Researcher: The target is a nuclear transport factor 2 family protein from Streptomycetaceae.

Target sequence: MGMDQVALEAALHDAEQRLQAAVRSGDAQALDLLLDDRVIYTGPDGSTMTKEEDLGAHRSRTLAVEVFDQQDLHVTVVDSTGITRVLAGLEGTAGGHPFKARLRYTRTWIHADGTWRVLAAHASAVPDLG

Starting minibinder: LGFFYTIVRLYRSGEIPLPLFRNLLVIFQVYGEPTEVEKEYADRITQAIRDGDRAKLDETADEYIAYAEANS

Folding the sequences together gives this model.
Amino acid sequence: MGMDQVALEAALHDAEQRLQAAVRSGDAQALDLLLDDRVIYTGPDGSTMTKEEDLGAHRSRTLAVEVFDQQDLHVTVVDSTGITRVLAGLEGTAGGHPFKARLRYTRTWIHADGTWRVLAAHASAVPDLG
Amino acid sequence: LGFFYTIVRLYRSGEIPLPLFRNLLVIFQVYGEPTEVEKEYADRITQAIRDGDRAKLDETADEYIAYAEANS
């Protein structure tokens, strides 16, 4: 049973918001449900992390994102593929030391079995906005 | 001690893996207003990573930790 285009777009928008909430709360269980097992995250330096590495970072709580301030969002759905593009201001701590950043995310999602899961993600630093 | 010292310590203690350390290093270089010494060490660490020289990376990280602790 497939969903129509409008419903798929709304569900993807909701999934992106749930992902951001999970990041702000450090909820690794919620992240696990939103990430495809094959996901690769590419960070601002071009290095990659697997799902297990990404979940490990959140589970350790040595890195905490306390503010994820969405400043722009674009959602695109083509068949079972979704793209979210997010500009966000971030604040948090690493080892108790505060940091701030502004990142532009592109996330590629797949829709399967009634749900959206992230298959790939990339973040770039946006220094002129910071 | 500041953000750079903290992330280098986290990497060397094994509390964060290398990919996360690399991400945080870029955050520092872009947003962290590095001192001249911090720029030098960050550049050396970055070059060791580019060279795939894990021994040099870890040695440079340990050198910076010792320097930073001695001068705090």

All structures and binding effects here are computer predictions, not measurements.

What does p.Phe3Trp, in the binder's first helix, do?

Modeller: It ranks worse than the starting design, which remains the parent. Phe3 rests against the target's Ala94, His97 and Phe99 and makes a backbone hydrogen bond to His97. With tryptophan, the binder cannot be placed reliably on the target. The double ring may be too bulky for this patch of strand residues.

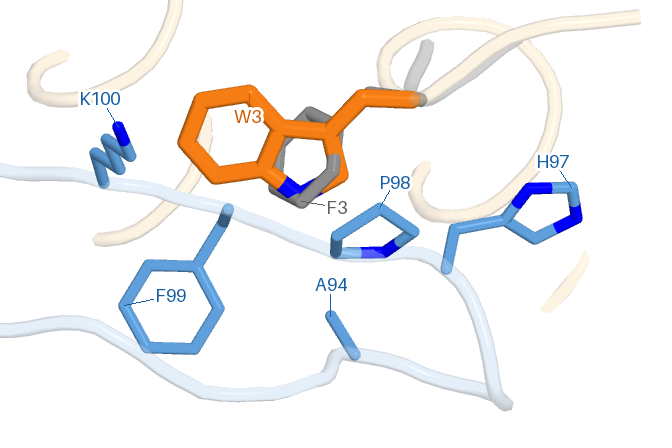
Close-up of p.Phe3Trp, with the old side chain in gray, the new one in orange and target residues, including Ala94, His97 and Phe99, in blue. Each close-up shows one of several predicted models, with close polar atoms joined by dashes; the text goes by what most predictions agree on, which may be fewer bonds.

Researcher: What about p.Ile16Val, in the loop after that helix?

Modeller: Predicted binding is about the same, so the parent stays. Ile16 only grazes the target's Thr62, while valine packs against it. Both are branched and nonpolar, and the small shift in contact seems to matter little.

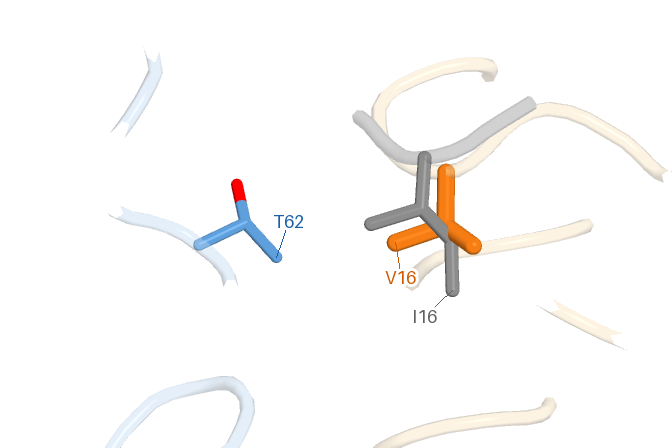
The p.Ile16Val substitution beside target Thr62.

Researcher: How does p.Pro19Val fare, in the second helix?

Modeller: It is a predicted gain, and this candidate becomes the parent. Pro19 lies against the target's Met49 and has a backbone hydrogen bond to Ser47. Valine keeps only the Met49 contact, so the contacts alone don't explain the gain. Its branched side chain may fit the flexible, nonpolar methionine better.

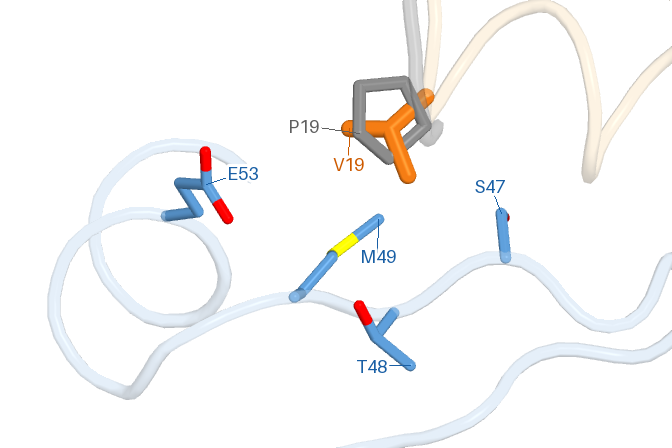
The p.Pro19Val substitution with target Ser47, Thr48, Met49 and Glu53.

Researcher: Further along that helix, what happens with p.Ile27Gln?

Modeller: The candidate scores far below the parent, and isoleucine is kept. Ile27 sits on the target's Ala101, whereas the glutamine version yields no trustworthy arrangement of the complex. An alanine side chain offers an amide no hydrogen-bonding partner, so the likely cost is burying a polar group against a nonpolar surface.

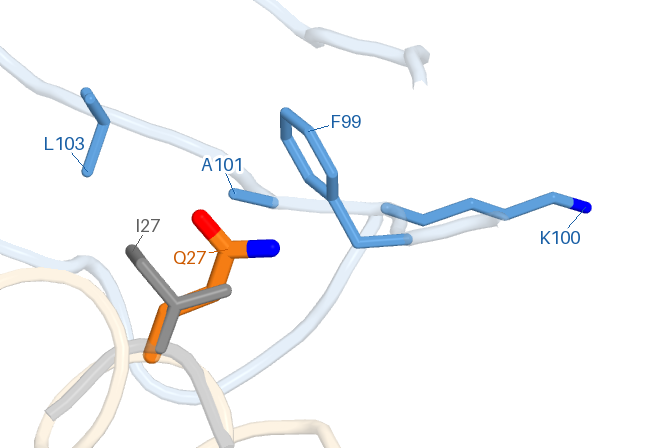
The p.Ile27Gln variant laid onto the parent's pose, with target Phe99, Lys100, Ala101 and Leu103.

Researcher: And p.Val26Tyr, at the neighbouring position?

Modeller: Predicted binding is improved, and the substitution is carried forward. Tyrosine covers the same target loop residues as valine, Pro44 and Asp45. Aromatic rings often stack well on proline, which may be the advantage. Elsewhere, binder Tyr31 picks up a contact with target Pro127, also seen in the starting design, while binder Arg22 and Asn23 stop packing against target Asp45 and Pro44, respectively.

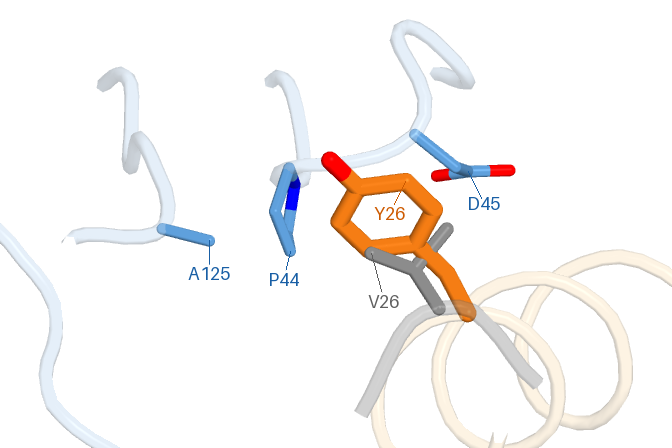
The p.Val26Tyr substitution with target Pro44, Asp45 and Ala125.

Researcher: Back in the first helix, what comes of p.Leu10Asn?

Modeller: A large predicted loss, so Leu10 stays. In the parent it leans on the target's Thr62, but with asparagine the binder's placement becomes uncertain. Asparagine is polar and less inclined to form a helix, so it may both remove nonpolar packing and unsettle the binder's own fold.

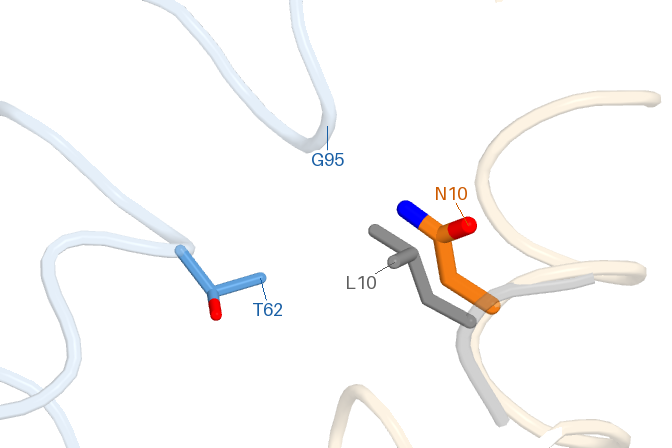
The p.Leu10Asn substitution with target Thr62 and Gly95.

Researcher: What is the effect of p.Asn23Gln, in the second helix?

Modeller: It ranks better and gives the new parent. Asn23 hydrogen-bonds to the target's Asp45 and Ser47. Glutamine gives up Asp45, keeps a bond to Ser47 and adds one to that residue's backbone. The extra methylene probably lets the same amide group reach the target strand with better geometry.

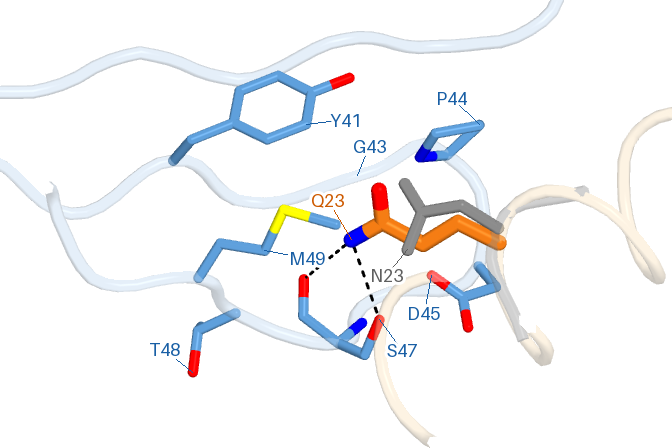
The p.Asn23Gln substitution with target residues including Pro44, Asp45, Ser47 and Thr48.

Researcher: Later in the same helix, p.Tyr31Phe removes a hydroxyl. How does that compare?

Modeller: This candidate scores above the parent and replaces it. Tyr31 lies across the target's Lys100, Ala101, Arg102, Ala125 and Pro127, and hydrogen-bonds to the backbones of Arg102 and Val126. Phenylalanine loses those bonds, but keeps the packing and extends it to Val126. A hydroxyl must shed water to enter an interface, and its bonds here may not repay that cost. The ring may also settle more closely without it.

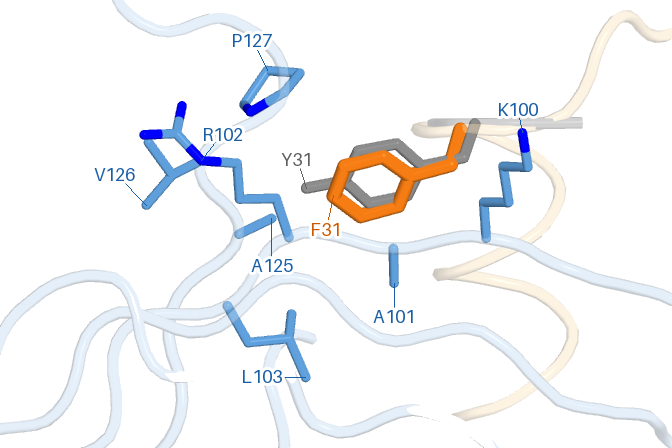
The p.Tyr31Phe substitution with target Lys100 to Leu103 and Ala125 to Pro127.

Researcher: Where does p.Ile7Tyr, in the first helix, rank?

Modeller: Far worse than the parent, so it is dropped. Ile7 just brushes the target's Ala94, and tyrosine makes fuller contact with it, which doesn't account for the loss. One possibility is that the large ring crowds neighbouring binder residues and disturbs how the helices meet the target.

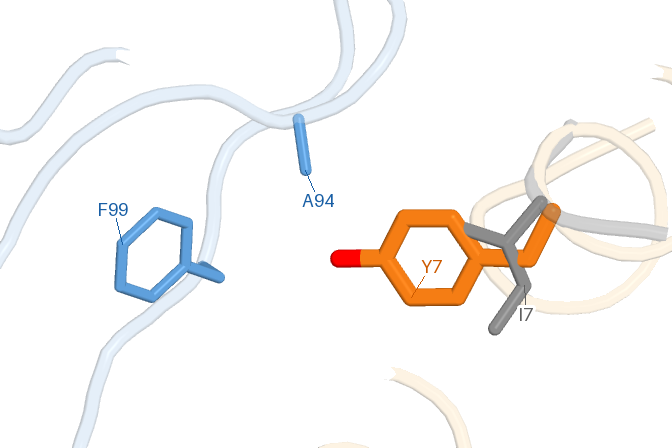
The p.Ile7Tyr substitution with target Ala94 and Phe99.

Researcher: What about p.Leu1Phe, at the binder's amino terminus?

Modeller: It scores about level with the parent and is not adopted. Leu1 makes a backbone hydrogen bond to the target's His97, while phenylalanine hardly reaches that residue. Chain ends are often mobile, so the bond may be worth little.

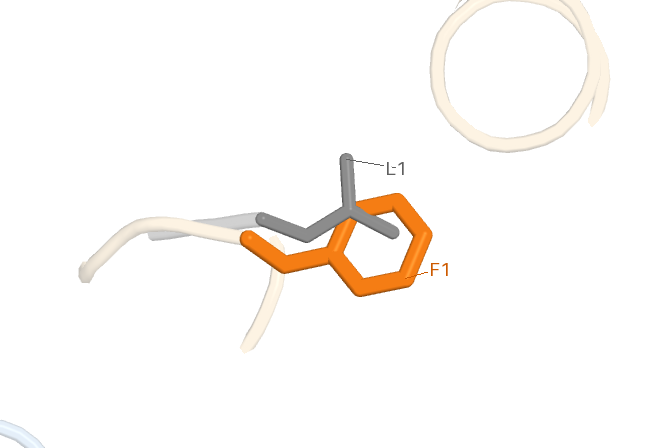
The p.Leu1Phe substitution, with no target residue close enough to be drawn.

Researcher: And p.Tyr64Phe, in the fourth helix?

Modeller: Predicted binding is essentially unchanged, and Tyr64 stays. Neither ring has a lasting contact with the target. This is the same chemical change as at binder position 31, but away from the interface the hydroxyl appears to make no difference.

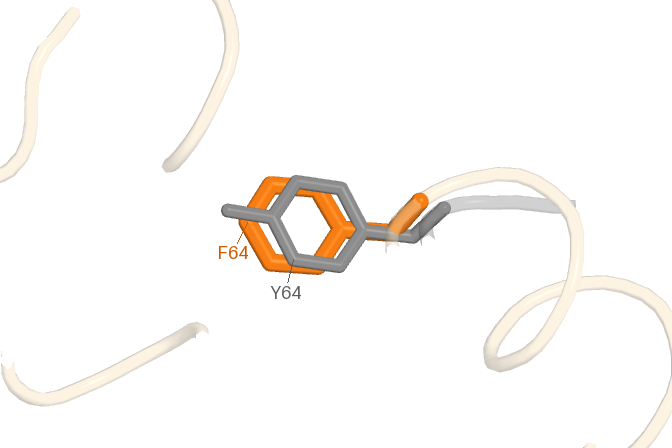
The p.Tyr64Phe substitution, with no target residue near enough to show.

Researcher: Returning to binder position 3, how does p.Phe3Leu do?

Modeller: It ranks about the same, so the parent keeps phenylalanine. Leucine holds on to the target's His97 and Phe99 but loses Ala94. Together with the tryptophan result, this suggests that the site accepts a somewhat smaller nonpolar side chain more readily than a larger one, and does not require an aromatic ring.

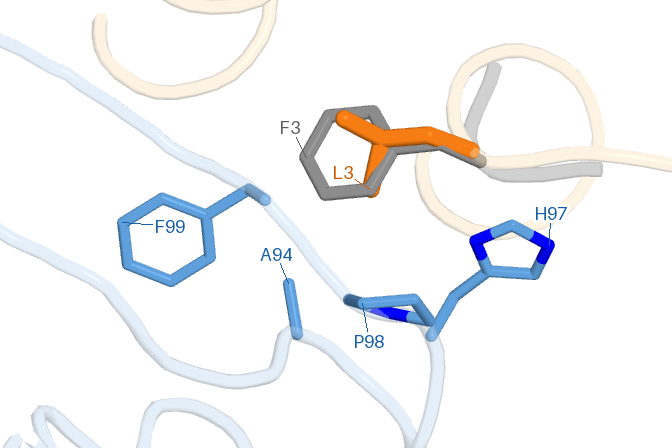
The p.Phe3Leu substitution with target Ala94, His97, Pro98 and Phe99.

Researcher: What does p.Tyr26Ile do in the second helix?

Modeller: Predicted binding is reduced, and Tyr26 is retained. Isoleucine still meets the target's Pro44 and Asp45. Binder Val30 gains a contact with target Ala125, and binder Arg22 loses one with target Ser47. Valine and isoleucine both rank below tyrosine despite touching the same residues, which suggests that a broad, flat ring suits this loop better than a branched aliphatic group.

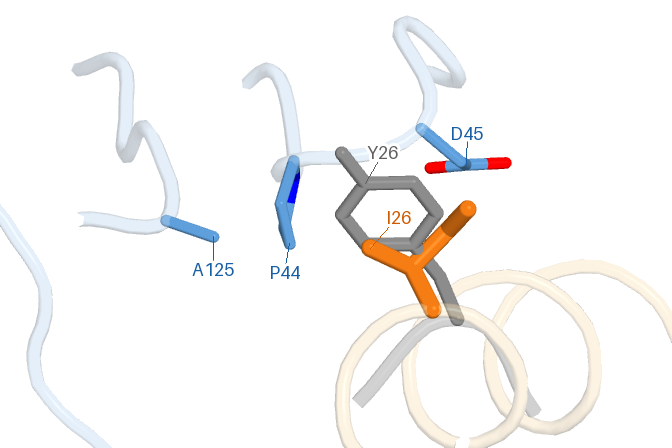
The p.Tyr26Ile substitution with target Pro44, Asp45 and Ala125.

Researcher: How about p.Thr6Val, in the first helix?

Modeller: There is no clear predicted gain or loss, and the parent stands. Thr6 nestles against the target's Gly95 and His97 and hydrogen-bonds to His97. Valine, of nearly the same shape, keeps the packing without the bond. Shape may therefore matter more than the hydroxyl here.

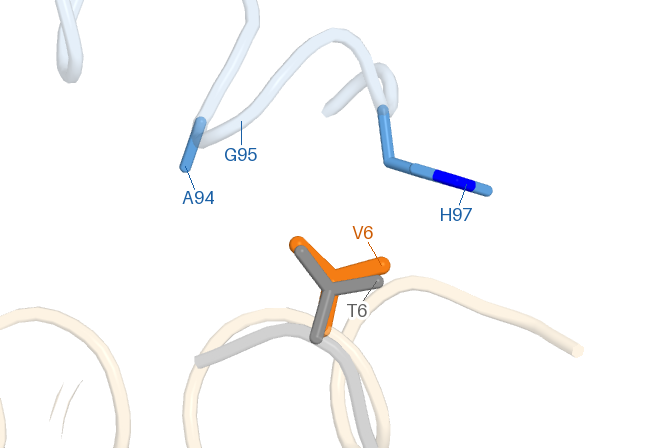
The p.Thr6Val substitution with target Ala94, Gly95 and His97.

Researcher: What happens when the loop substitution p.Ile16Val is made in the present parent?

Modeller: It again ranks about level, and isoleucine remains. This time Ile16 packs against the target's Thr62 and valine only skims it, the reverse of the earlier comparison. Neither shift moves the ranking, so the closeness of this contact seems unimportant.

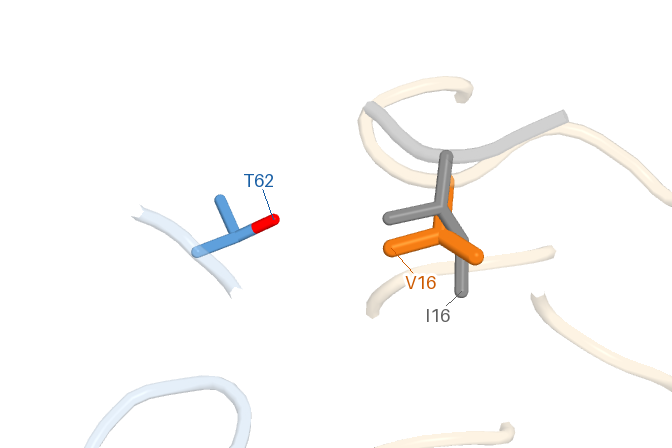
The p.Ile16Val substitution next to target Thr62.

Researcher: In the same loop, p.Glu15Lys reverses a charge. What follows?

Modeller: Predicted binding holds steady, and the substitution is not taken forward. Glutamate and lysine each make only glancing contact with the target's Thr62. That residue is uncharged, and neither side chain forms a salt bridge with the target, which probably explains the indifference.

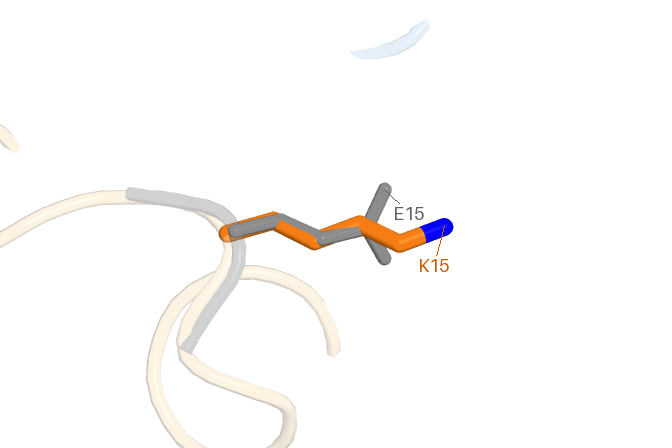
The p.Glu15Lys substitution, with no target residue within drawing range.

Researcher: How does p.Leu24Tyr, in the second helix, turn out?

Modeller: It scores much like the parent, which keeps Leu24. Leucine contacts the target's Ala94, whereas tyrosine reaches Leu63 and Phe99 instead. Binder Ile16 and Leu20 also come against target Leu63, but binder Thr6 loses target Gly95, and Leu20 loses target Met49. The new and lost packing may roughly cancel.

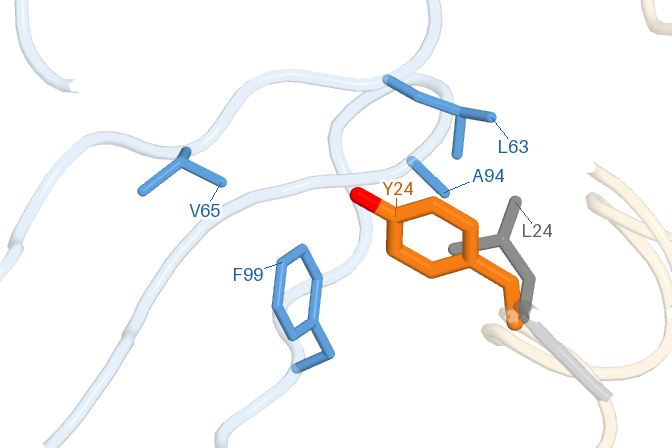
The p.Leu24Tyr substitution with target Leu63, Val65, Ala94 and Phe99.

Researcher: And p.Leu1Asn, at the amino terminus?

Modeller: The ranking is effectively unchanged, so Leu1 stays. Its backbone hydrogen bond to the target's His97 gives way to a faint touch, as it does with phenylalanine. With both an aromatic and a small polar replacement tolerated, this position seems to contribute little.

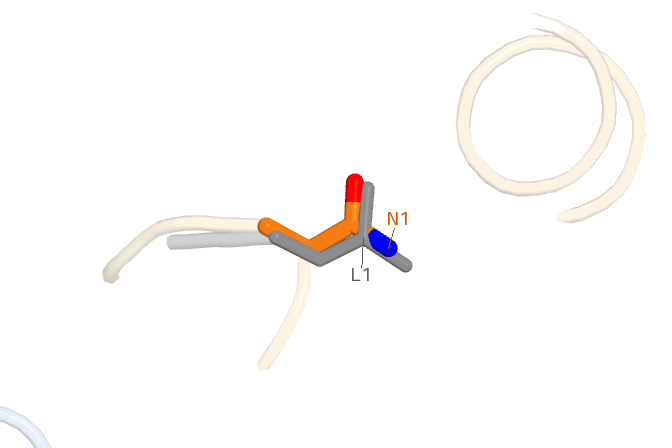
The p.Leu1Asn substitution, with no target residue close enough to appear.

Researcher: Which design is best overall?

Modeller: The one carrying p.Pro19Val, p.Asn23Gln, p.Val26Tyr and p.Tyr31Phe. It ranks far better than the starting design, and its interface is predicted with confidence.

Its sequence is: LGFFYTIVRLYRSGEIPLVLFRQLLYIFQVFGEPTEVEKEYADRITQAIRDGDRAKLDETADEYIAYAEANS

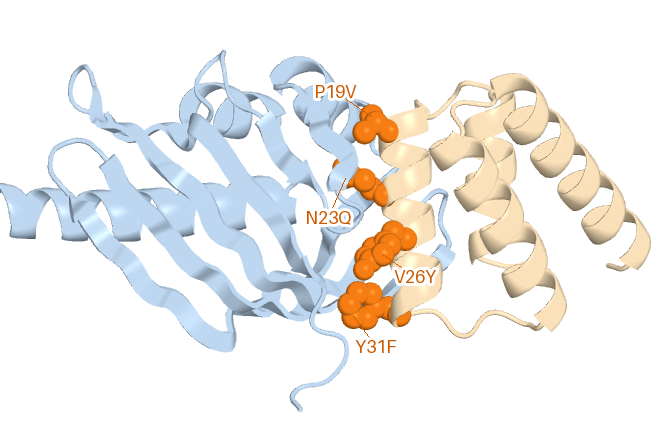
The whole final complex, with the target in pale blue, the binder in pale orange and the side chains that differ from the start as orange spheres.

Researcher: What does this target want from a binder?

Modeller: The predictions favor a mostly nonpolar face, carried chiefly by the binder's second helix. They prefer valine to proline at position 19 against target Met49, and tyrosine to branched aliphatic residues at 26 over target Pro44 and Asp45. They favor nonpolar isoleucine at 27 on target Ala101, and phenylalanine at 31 against the target segments Lys100 to Arg102 and Ala125 to Pro127. Among the polar contacts, glutamine at 23 is preferred to asparagine and reaches the backbone of target Ser47. Binder Arg22 forms a modelled salt bridge with target Asp45, though no candidate tests its value.

On the first helix, the predictions favor phenylalanine or leucine at 3, against target His97 and Phe99, and keeping Ile7 and Leu10. They argue against polar amides at 10 and 27, tryptophan at 3 and tyrosine at 7. Binder positions 1, 6, 15, 16, 24 and 64 tolerate the substitutions tried without benefiting. Hydrogen bonds need not be preserved for their own sake: those at 1 and 6 appear dispensable, and at 31 the predictions favor the plain ring that does without them.